Interviewer: Which residue stands out at this site?

Designer: An arginine on a helical face of the chemoreceptor zinc-binding domain-containing protein from a Bryobacteraceae bacterium. The starting nanobody meets it through hydrogen bonds, packing and a salt bridge. All structures and binding effects here are computed, and only experiments could confirm them.

Interviewer: We number each chain sequentially, without an antibody scheme.

The target is: MDAKVMAKRSELVSMVRRAISSHIRWRAYAQGLVAGVPVTEDKLPVAHTECRFGKWYFGEGMSAFGHLQIFKDIQGPHETLHAVYAQIHELVSRQRLAEAEAKLAQLTAISRTLIEQLELLEAEVGSR

The starting nanobody is: QVQLVESGGGLVQVGGSLRLSCVVSGSIPSFNVMGWYRQAPGKRREMVADIFDDGSAIYAGSVKGRFTISRDNAKKTSYLQMNNVKPEDTGVYYCRLLLRIDYWGQGTQVTVSS

Backbone model:
């Protein structure tokens, strides 16, 4: 395996691990919002294309791994997680806490799906 | 198998201090969130504090400045230092570990007496 291929695989593994950690953090933030933790700048919603993982995913990641179906399968859950987080943030800002709590269940399920798919991507690329 | 065991609960006088511990057993990834929630009789379970794998923490407004969450990653343990306790701090305190799914301890009772 040539050095360029190994470097791209190592970059993917590092980015996937960071993505798992950061999106677990987003779930913790959502739980905090529903529980009344004050909103700070680092908890504001961002587009899925603008988070650190998203910038890599639609840039260098797509160029290197966009041909893999397991890589493409990440896009939907990732986008959905960011969208549901934004919905929770909006509902909390309007004091609609029961609805935000119901959305938190949806976020939890999407977070699990995203993390599972990231783990599968890491295993597929890391085993080769 | 991931299990969470709380300790350190009990009776404490108003204005006093108490330290809760939660030990995680089993293998866990380094990327995780540990935390504490509490539930008073007849009330909903509420967040107290979360601590992230990098040591940063968030606190509910009702405890900020009085409680400190910390963690020892080598021991897979989180701590909740409760200072200047008030009657409204009485309740069952649950530790929590946030990974792909949420893991919860069985809870430890804290009772603040006047």
């Amino acid at each position: 395996m040539d050095a360029k291929v190994m470097a791209k695989r190592s970059e993917l593994v590092s980015m996937v691990r960071r993505a798992i950690s950061s999106h677990i953090r987003w779930r913790a933030y959502a739980q905090g919002l529903v529980a009344g933790v004050p909103v700070t700048e680092d908890k504001l919603p961002v587009a899925h294309t603008e988070c650190r993982f998203g910038k890599w995913y639609f840039g260098e990641g797509m160029s290197a791994f966009g041909h893999l179906q397991i890589f493409k399968d990440i896009q939907g859950p990732h986008e959905t997680l960011h969208a549901v987080y934004a919905q929770i943030h909006e509902l909390v800002s309007r004091q609609r806490l029961a609805e935000a709590e119901a959305k938190l269940a949806q976020l939890t399920a999407i977070s699990r799906t995203l993390i599972e798919q990231l783990e599968l991507l890491e295993a597929e690329v890391g085993s080769r | 198998q991931v299990q969470l065991v709380e300790s350190g609960g009990g009776l404490v006088q108003v204005g006093g201090s108490l330290r809760l511990s939660c030990v995680v057993s089993g293998s866990i990834p380094s990327f995780n969130v540990m935390g504490w929630y509490r539930q008073a009789p007849g009330k909903r379970r509420e967040m107290v504090a979360d601590i992230f794998d990098d040591g940063s923490a968030i606190y509910a407004g009702s405890v900020k400045g009085r409680f400190t969450i910390s963690r020892d990653n080598a021991k897979k343990t989180s701590y909740l230092q409760m200072n200047n306790v008030k009657p409204e701090d009485t309740g069952v305190y649950y530790c929590r570990l946030l990974l792909r799914i949420d893991y919860w301890g069985q809870g430890t009772q804290v009772t603040v007496s006047s």

What does p.Leu99Arg do in the binder's CDR3 loop?

Designer: It is predicted to strengthen binding. Leucine's backbone hydrogen bond to that arginine, target Arg27, gives way to packing against target Ile20 and Ile24 and a salt bridge with Glu119. Arginine's long stem and charged tip plausibly suit this mixed surface. This becomes the parent, the design we build on.

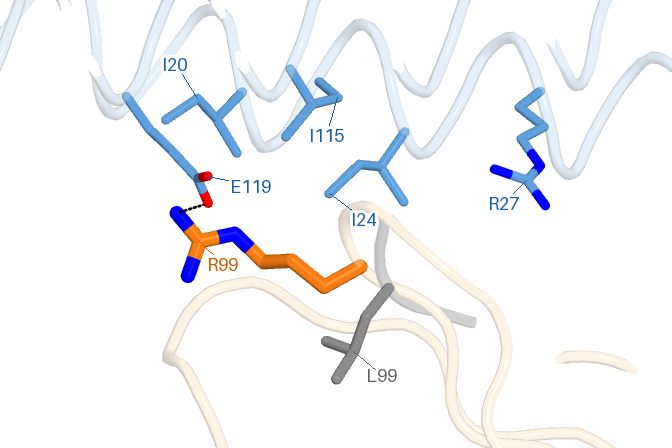
The p.Leu99Arg substitution, old side chain gray and new orange, with target Ile20, Ile24, Arg27 and Glu119 in blue. Each close-up shows one of several predicted models, with close polar atoms joined by dashes; a bond that most other predictions lack is treated as absent in the text.

Interviewer: And p.Ile101Gly, in the same loop?

Designer: A large predicted loss, so the parent stays. Isoleucine rests against target Arg112, which glycine hardly reaches, and binder Gly61 loses a backbone hydrogen bond to target Ala35.

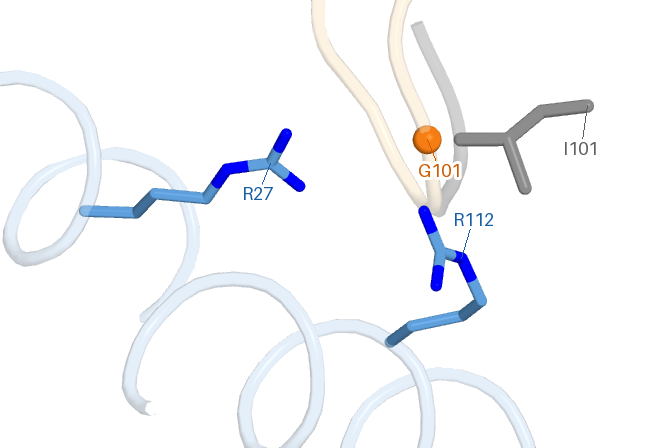
Binder p.Ile101Gly beside target Arg27 and Arg112.

Interviewer: What about p.Ile101Gly with p.Phe52Tyr in CDR2?

Designer: A predicted gain, and both carry forward. Tyrosine keeps phenylalanine's contacts with target Arg25 and Tyr29 but leaves Ala28, while binder Asp53 gains a hydrogen bond to target Ser21. Gly101 still makes little contact. Comparison with the previous round credits the tyrosine, at least alongside glycine.

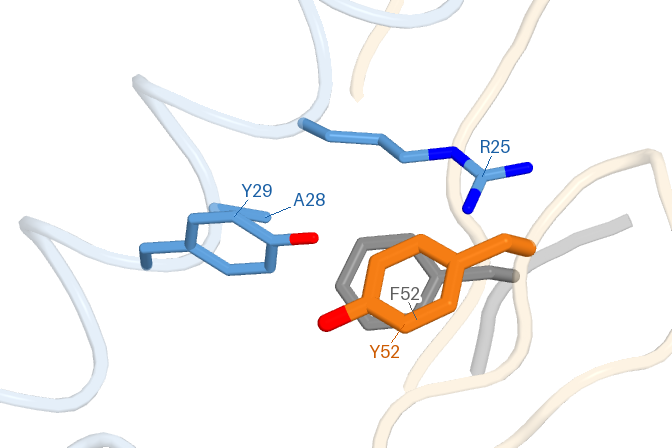
Binder p.Phe52Tyr beside target Arg25, Ala28 and Tyr29.

Interviewer: How do p.Pro29Gly in CDR1 and p.Arg100Tyr in CDR3 fare?

Designer: They are predicted to strengthen binding and join the parent. Neither residue at binder position 29 touches the target steadily. Arg100's salt bridges to target Glu116 and Glu119 go; tyrosine lies against Arg112, Ile115 and Glu119, hydrogen-bonding to the last. The ring may cover this patch better, though neither substitution is tested alone.

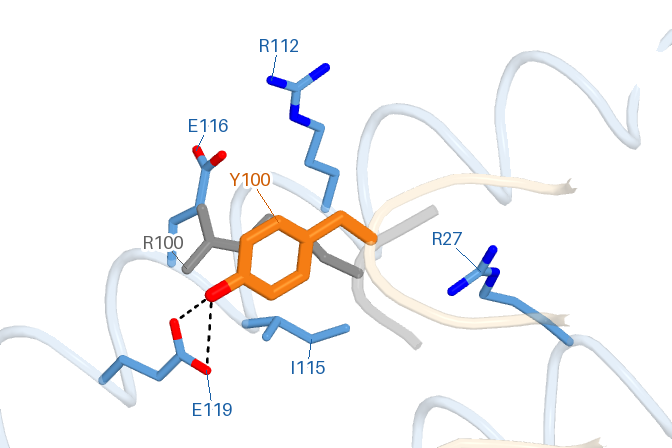
Binder p.Arg100Tyr beside target Arg112, Ile115, Glu116 and Glu119.

Interviewer: And p.Tyr52His with p.Arg99Trp?

Designer: A predicted gain, making this the parent. Histidine touches target Arg25 and Tyr29, where the outgoing parent's tyrosine reaches only Arg25, and binder Ile58 also meets target Tyr29. At binder position 99, both residues make a backbone hydrogen bond to target Arg27, so the contacts leave any contribution from tryptophan unexplained.

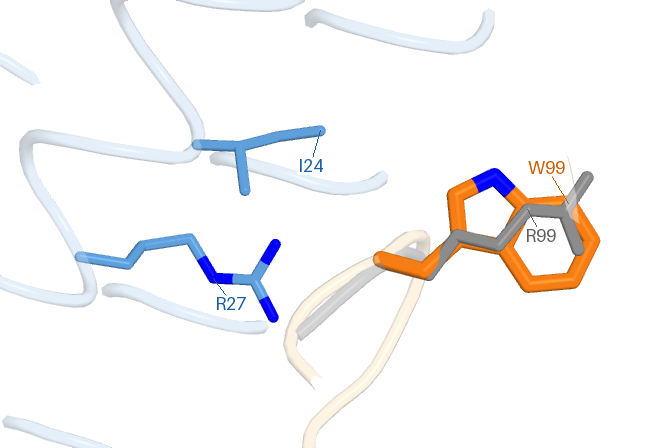
Binder p.Arg99Trp beside target Ile24 and Arg27.

Interviewer: What happens with p.Tyr100Arg and p.Gly101Arg?

Designer: They are predicted to weaken binding and are dropped. Arg100 forms a salt bridge with target Glu119 but lacks tyrosine's packing. Arg101 keeps glycine's backbone bond to target Arg27, yet brings positive charge close to target Arg112, which may repel it.

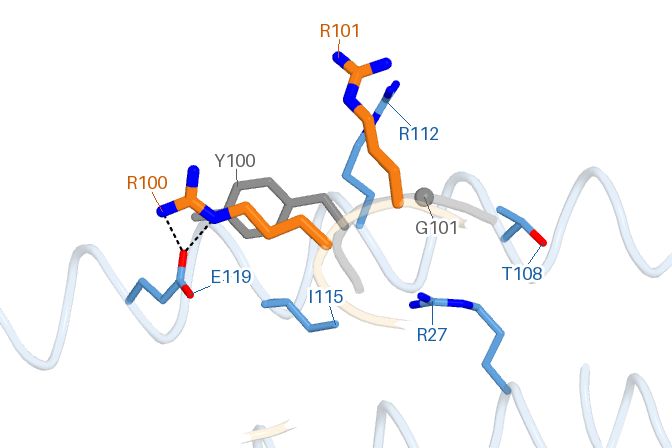
Binder p.Tyr100Arg and p.Gly101Arg beside target Arg27, Arg112, Ile115 and Glu119.

Interviewer: What about p.Val33Glu in CDR1?

Designer: A large predicted loss, leaving the parent unchanged. Valine nestles against target Ile24, Arg25 and Ala28, whereas the variant cannot be placed reliably. A carboxylate probably fits poorly in this largely nonpolar spot, despite the nearby arginine.

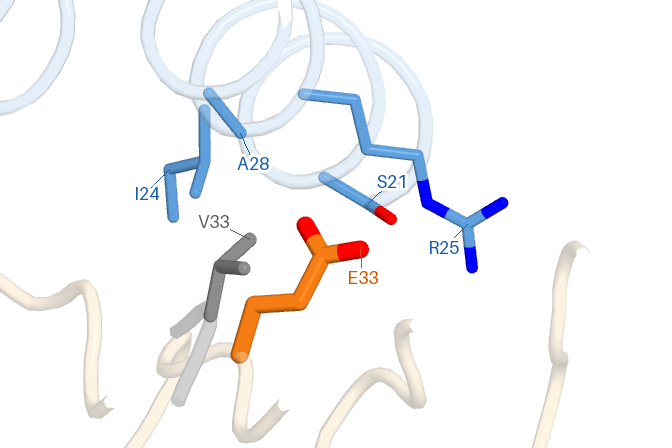
Binder p.Val33Glu beside target Ile24, Arg25 and Ala28.

Interviewer: And p.Phe31Met in CDR1 with p.His52Pro?

Designer: The pair is predicted to weaken binding greatly and is set aside. The parent's Phe31 covers target Arg17, Ile20 and Ser21, and its His52 covers Arg25 and Tyr29. No dependable arrangement emerges for the variant. Losing both rings may cost packing, and proline may distort CDR2.

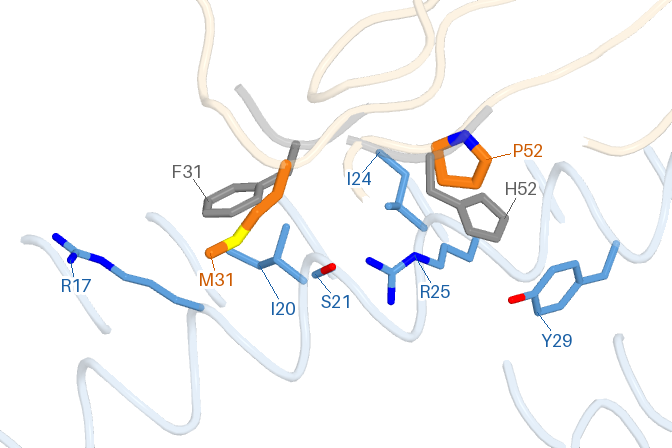
Binder p.Phe31Met and p.His52Pro beside target Arg17, Ile20, Ser21, Arg25 and Tyr29.

Interviewer: How about p.Trp99Leu with p.Gly101Val?

Designer: The predicted loss is large, so neither stays. Both positions lose their backbone hydrogen bonds to target Arg27. Leucine only grazes the surface, valine leans on target Arg112, and binder Asp102 leaves target Thr108, suggesting that CDR3 shifts.

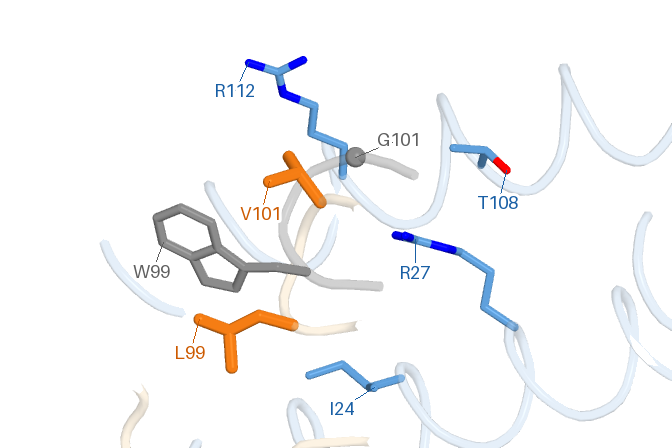
Binder p.Trp99Leu and p.Gly101Val beside target Ile24, Arg27, Thr108 and Arg112.

Interviewer: What do p.Val33Ile and p.Tyr100Arg give?

Designer: A large predicted loss, and the parent stands. Isoleucine keeps valine's neighbours, while arginine trades tyrosine's packing and hydrogen bonds for a salt bridge to target Glu119. Binder Asp53 also loses target Ser21 and Arg25. Either substitution could be responsible.

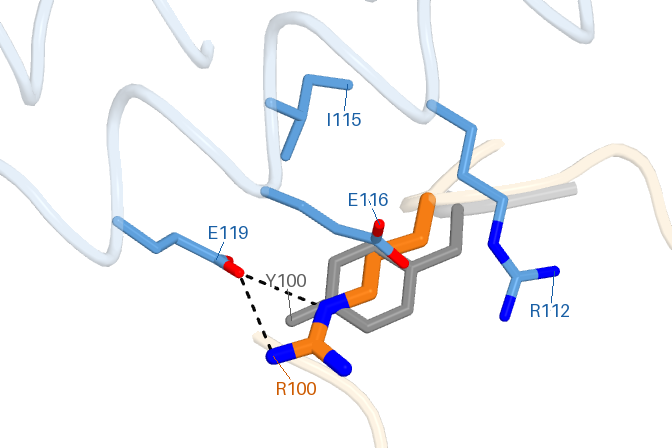
Binder p.Tyr100Arg beside target Arg112, Ile115 and Glu119.

Interviewer: And p.His52Gln with p.Gly101Tyr?

Designer: They are predicted to weaken binding sharply and are discarded. The variant's placement is uncertain. Glutamine may not replace histidine's packing against target Arg25 and Tyr29, and tyrosine may crowd the spot where glycine's backbone bonds to target Arg27.

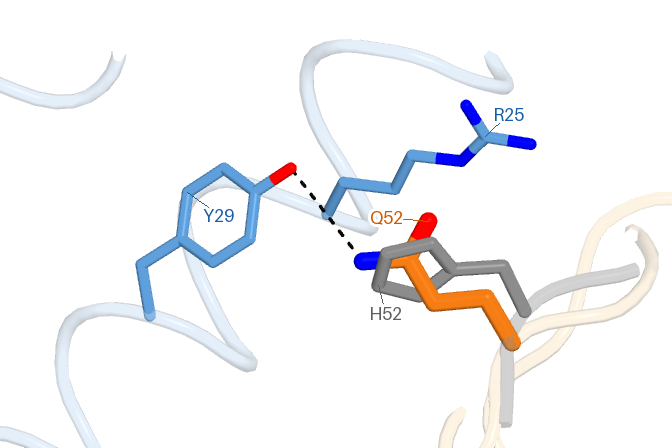
Binder p.His52Gln beside target Arg25 and Tyr29.

Interviewer: What does p.Phe31Asp do?

Designer: It brings a large predicted loss and is not kept. With no trustworthy model of the complex, the likely reason is that a short, charged side chain cannot replace a ring spanning target Arg17, Ile20 and Ser21.

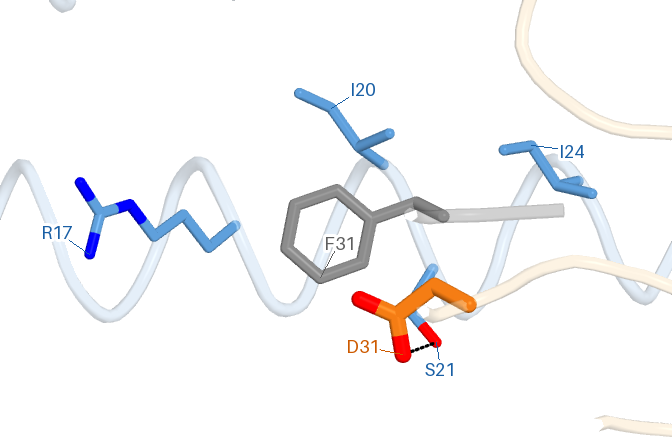
Binder p.Phe31Asp beside target Arg17, Ile20 and Ser21.

Interviewer: And p.Phe31Leu with p.Ile58Leu in CDR2?

Designer: Predicted binding is essentially unchanged, so the parent remains. Leu31 keeps target Arg17 and Ile20 but not Ser21, and Leu58 meets target Tyr29 as isoleucine does. Preserving hydrophobic bulk seems sufficient in this pairing.

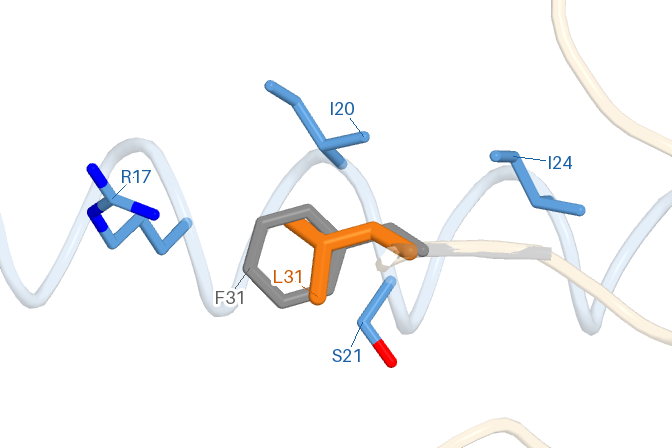
Binder p.Phe31Leu beside target Arg17, Ile20 and Ser21.

Interviewer: How do p.Asp53Glu in CDR2 and p.Leu98Arg in CDR3 fare?

Designer: A large predicted loss rules them out. In the parent, Asp53 bonds to target Ser21 and Arg25, and Leu98 rests on target Arg27 and Ala28. The variant has no reliable placement. Glutamate may overreach, or the new arginine may be repelled by Arg27.

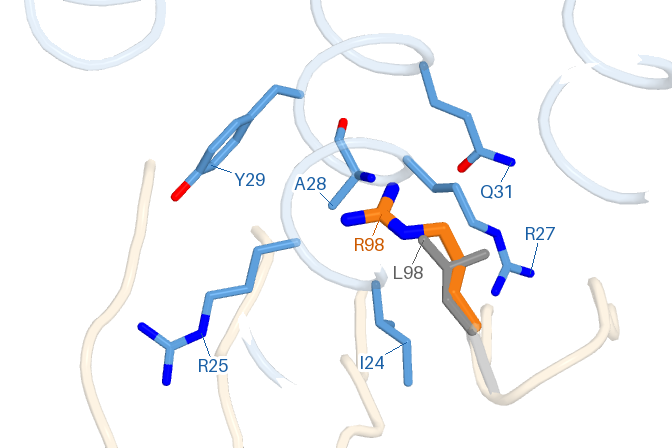
Binder p.Leu98Arg, overlaid on the parent's pose, beside target Arg27 and Ala28.

Interviewer: What about p.Leu98Tyr alone?

Designer: It is predicted to weaken binding greatly, so leucine stays. The complex cannot be modelled with confidence, but leucine's place against target Arg27 and Ala28 may be too tight for a ring.

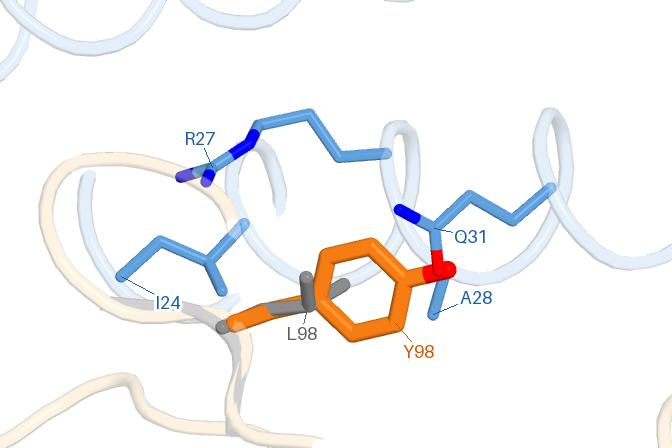
Binder p.Leu98Tyr, overlaid on the parent's pose, beside target Arg27 and Ala28.

Interviewer: And p.Phe31Ile with p.Leu98Ser?

Designer: A large predicted loss, and neither is retained. Ile31 keeps target Ile20 and Ser21 but loses Arg17. Serine, probably too small and polar, scarcely reaches leucine's partners. Binder Arg96 and Asp102 lose hydrogen bonds to target Gln31, and new framework contacts apparently do not compensate.

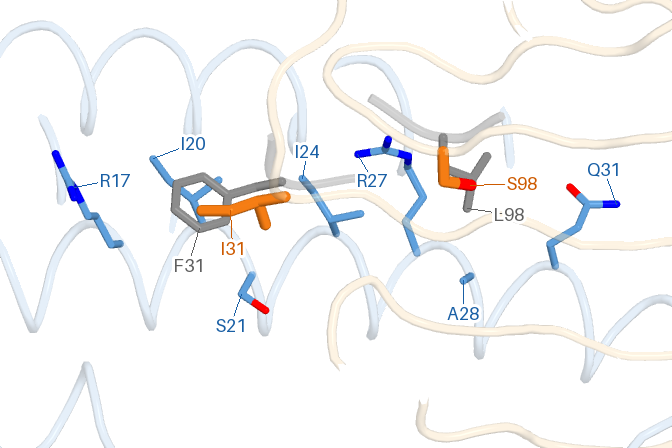
Binder p.Phe31Ile and p.Leu98Ser beside target Arg17, Ile20, Arg27, Ala28 and Gln31.

Interviewer: What comes of p.His52Met with p.Asp102Tyr in CDR3?

Designer: They are predicted to weaken binding substantially, so the parent holds. Methionine keeps histidine's partners and adds target Ala28. Tyrosine touches target Gln31 and Thr108, but forfeits aspartate's hydrogen bonds to them and its salt bridge to Arg27. That may explain the loss, though methionine's share is unknown.

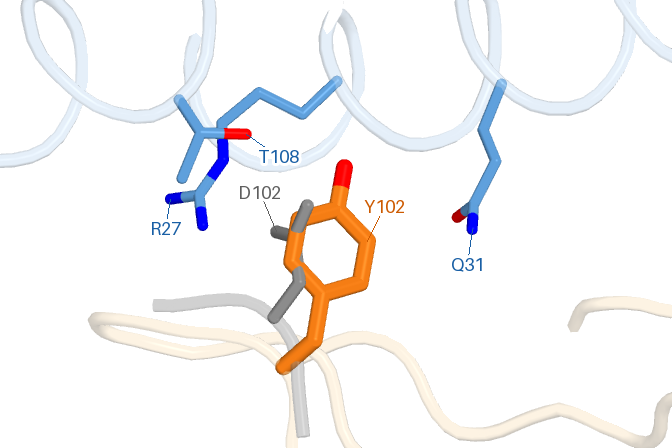
Binder p.Asp102Tyr beside target Arg27, Gln31 and Thr108.

Interviewer: Which design is best overall?

Designer: The parent from round five, carrying p.Pro29Gly, p.Phe52His, p.Leu99Trp, p.Arg100Tyr and p.Ile101Gly. It shows a large predicted gain over the start, with a confidently modelled interface.

Its sequence is: QVQLVESGGGLVQVGGSLRLSCVVSGSIGSFNVMGWYRQAPGKRREMVADIHDDGSAIYAGSVKGRFTISRDNAKKTSYLQMNNVKPEDTGVYYCRLLWYGDYWGQGTQVTVSS

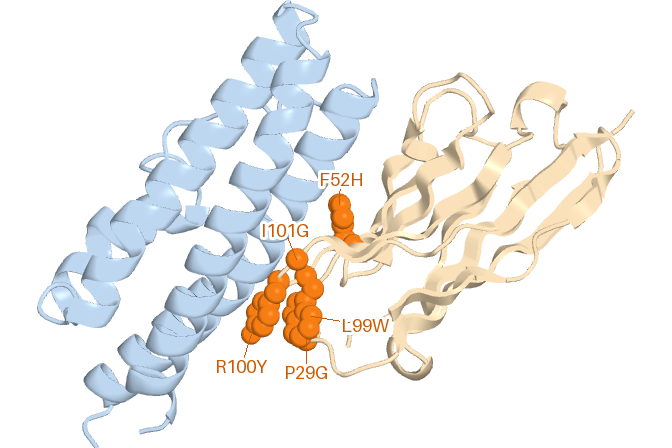
The final complex, target pale blue and binder pale orange, with side chains that differ from the start as orange spheres.

Interviewer: What does this target want from a binder?

Designer: The predictions favor hydrophobic packing along the target helix from Arg17 to Ala28, supplied by binder phenylalanine or leucine at 31, valine at 33 and leucine at 98. In CDR2, they favor a polar ring at 52 against target Arg25 and Tyr29, with binder Asp53 and Asp54 pairing with that arginine.

In CDR3, the favored combination is Trp99 and Gly101 offering their backbones to target Arg27, Asp102 pairing with its charge, and Tyr100 covering target Ile115 and Glu119. Much of this rests on paired substitutions, and glycine depends on context, since alone it brings a large predicted loss.

On the binder, the predictions argue against acids at 31 or 33, bulkier, charged or small polar replacements at 98, and returning to arginine at 100.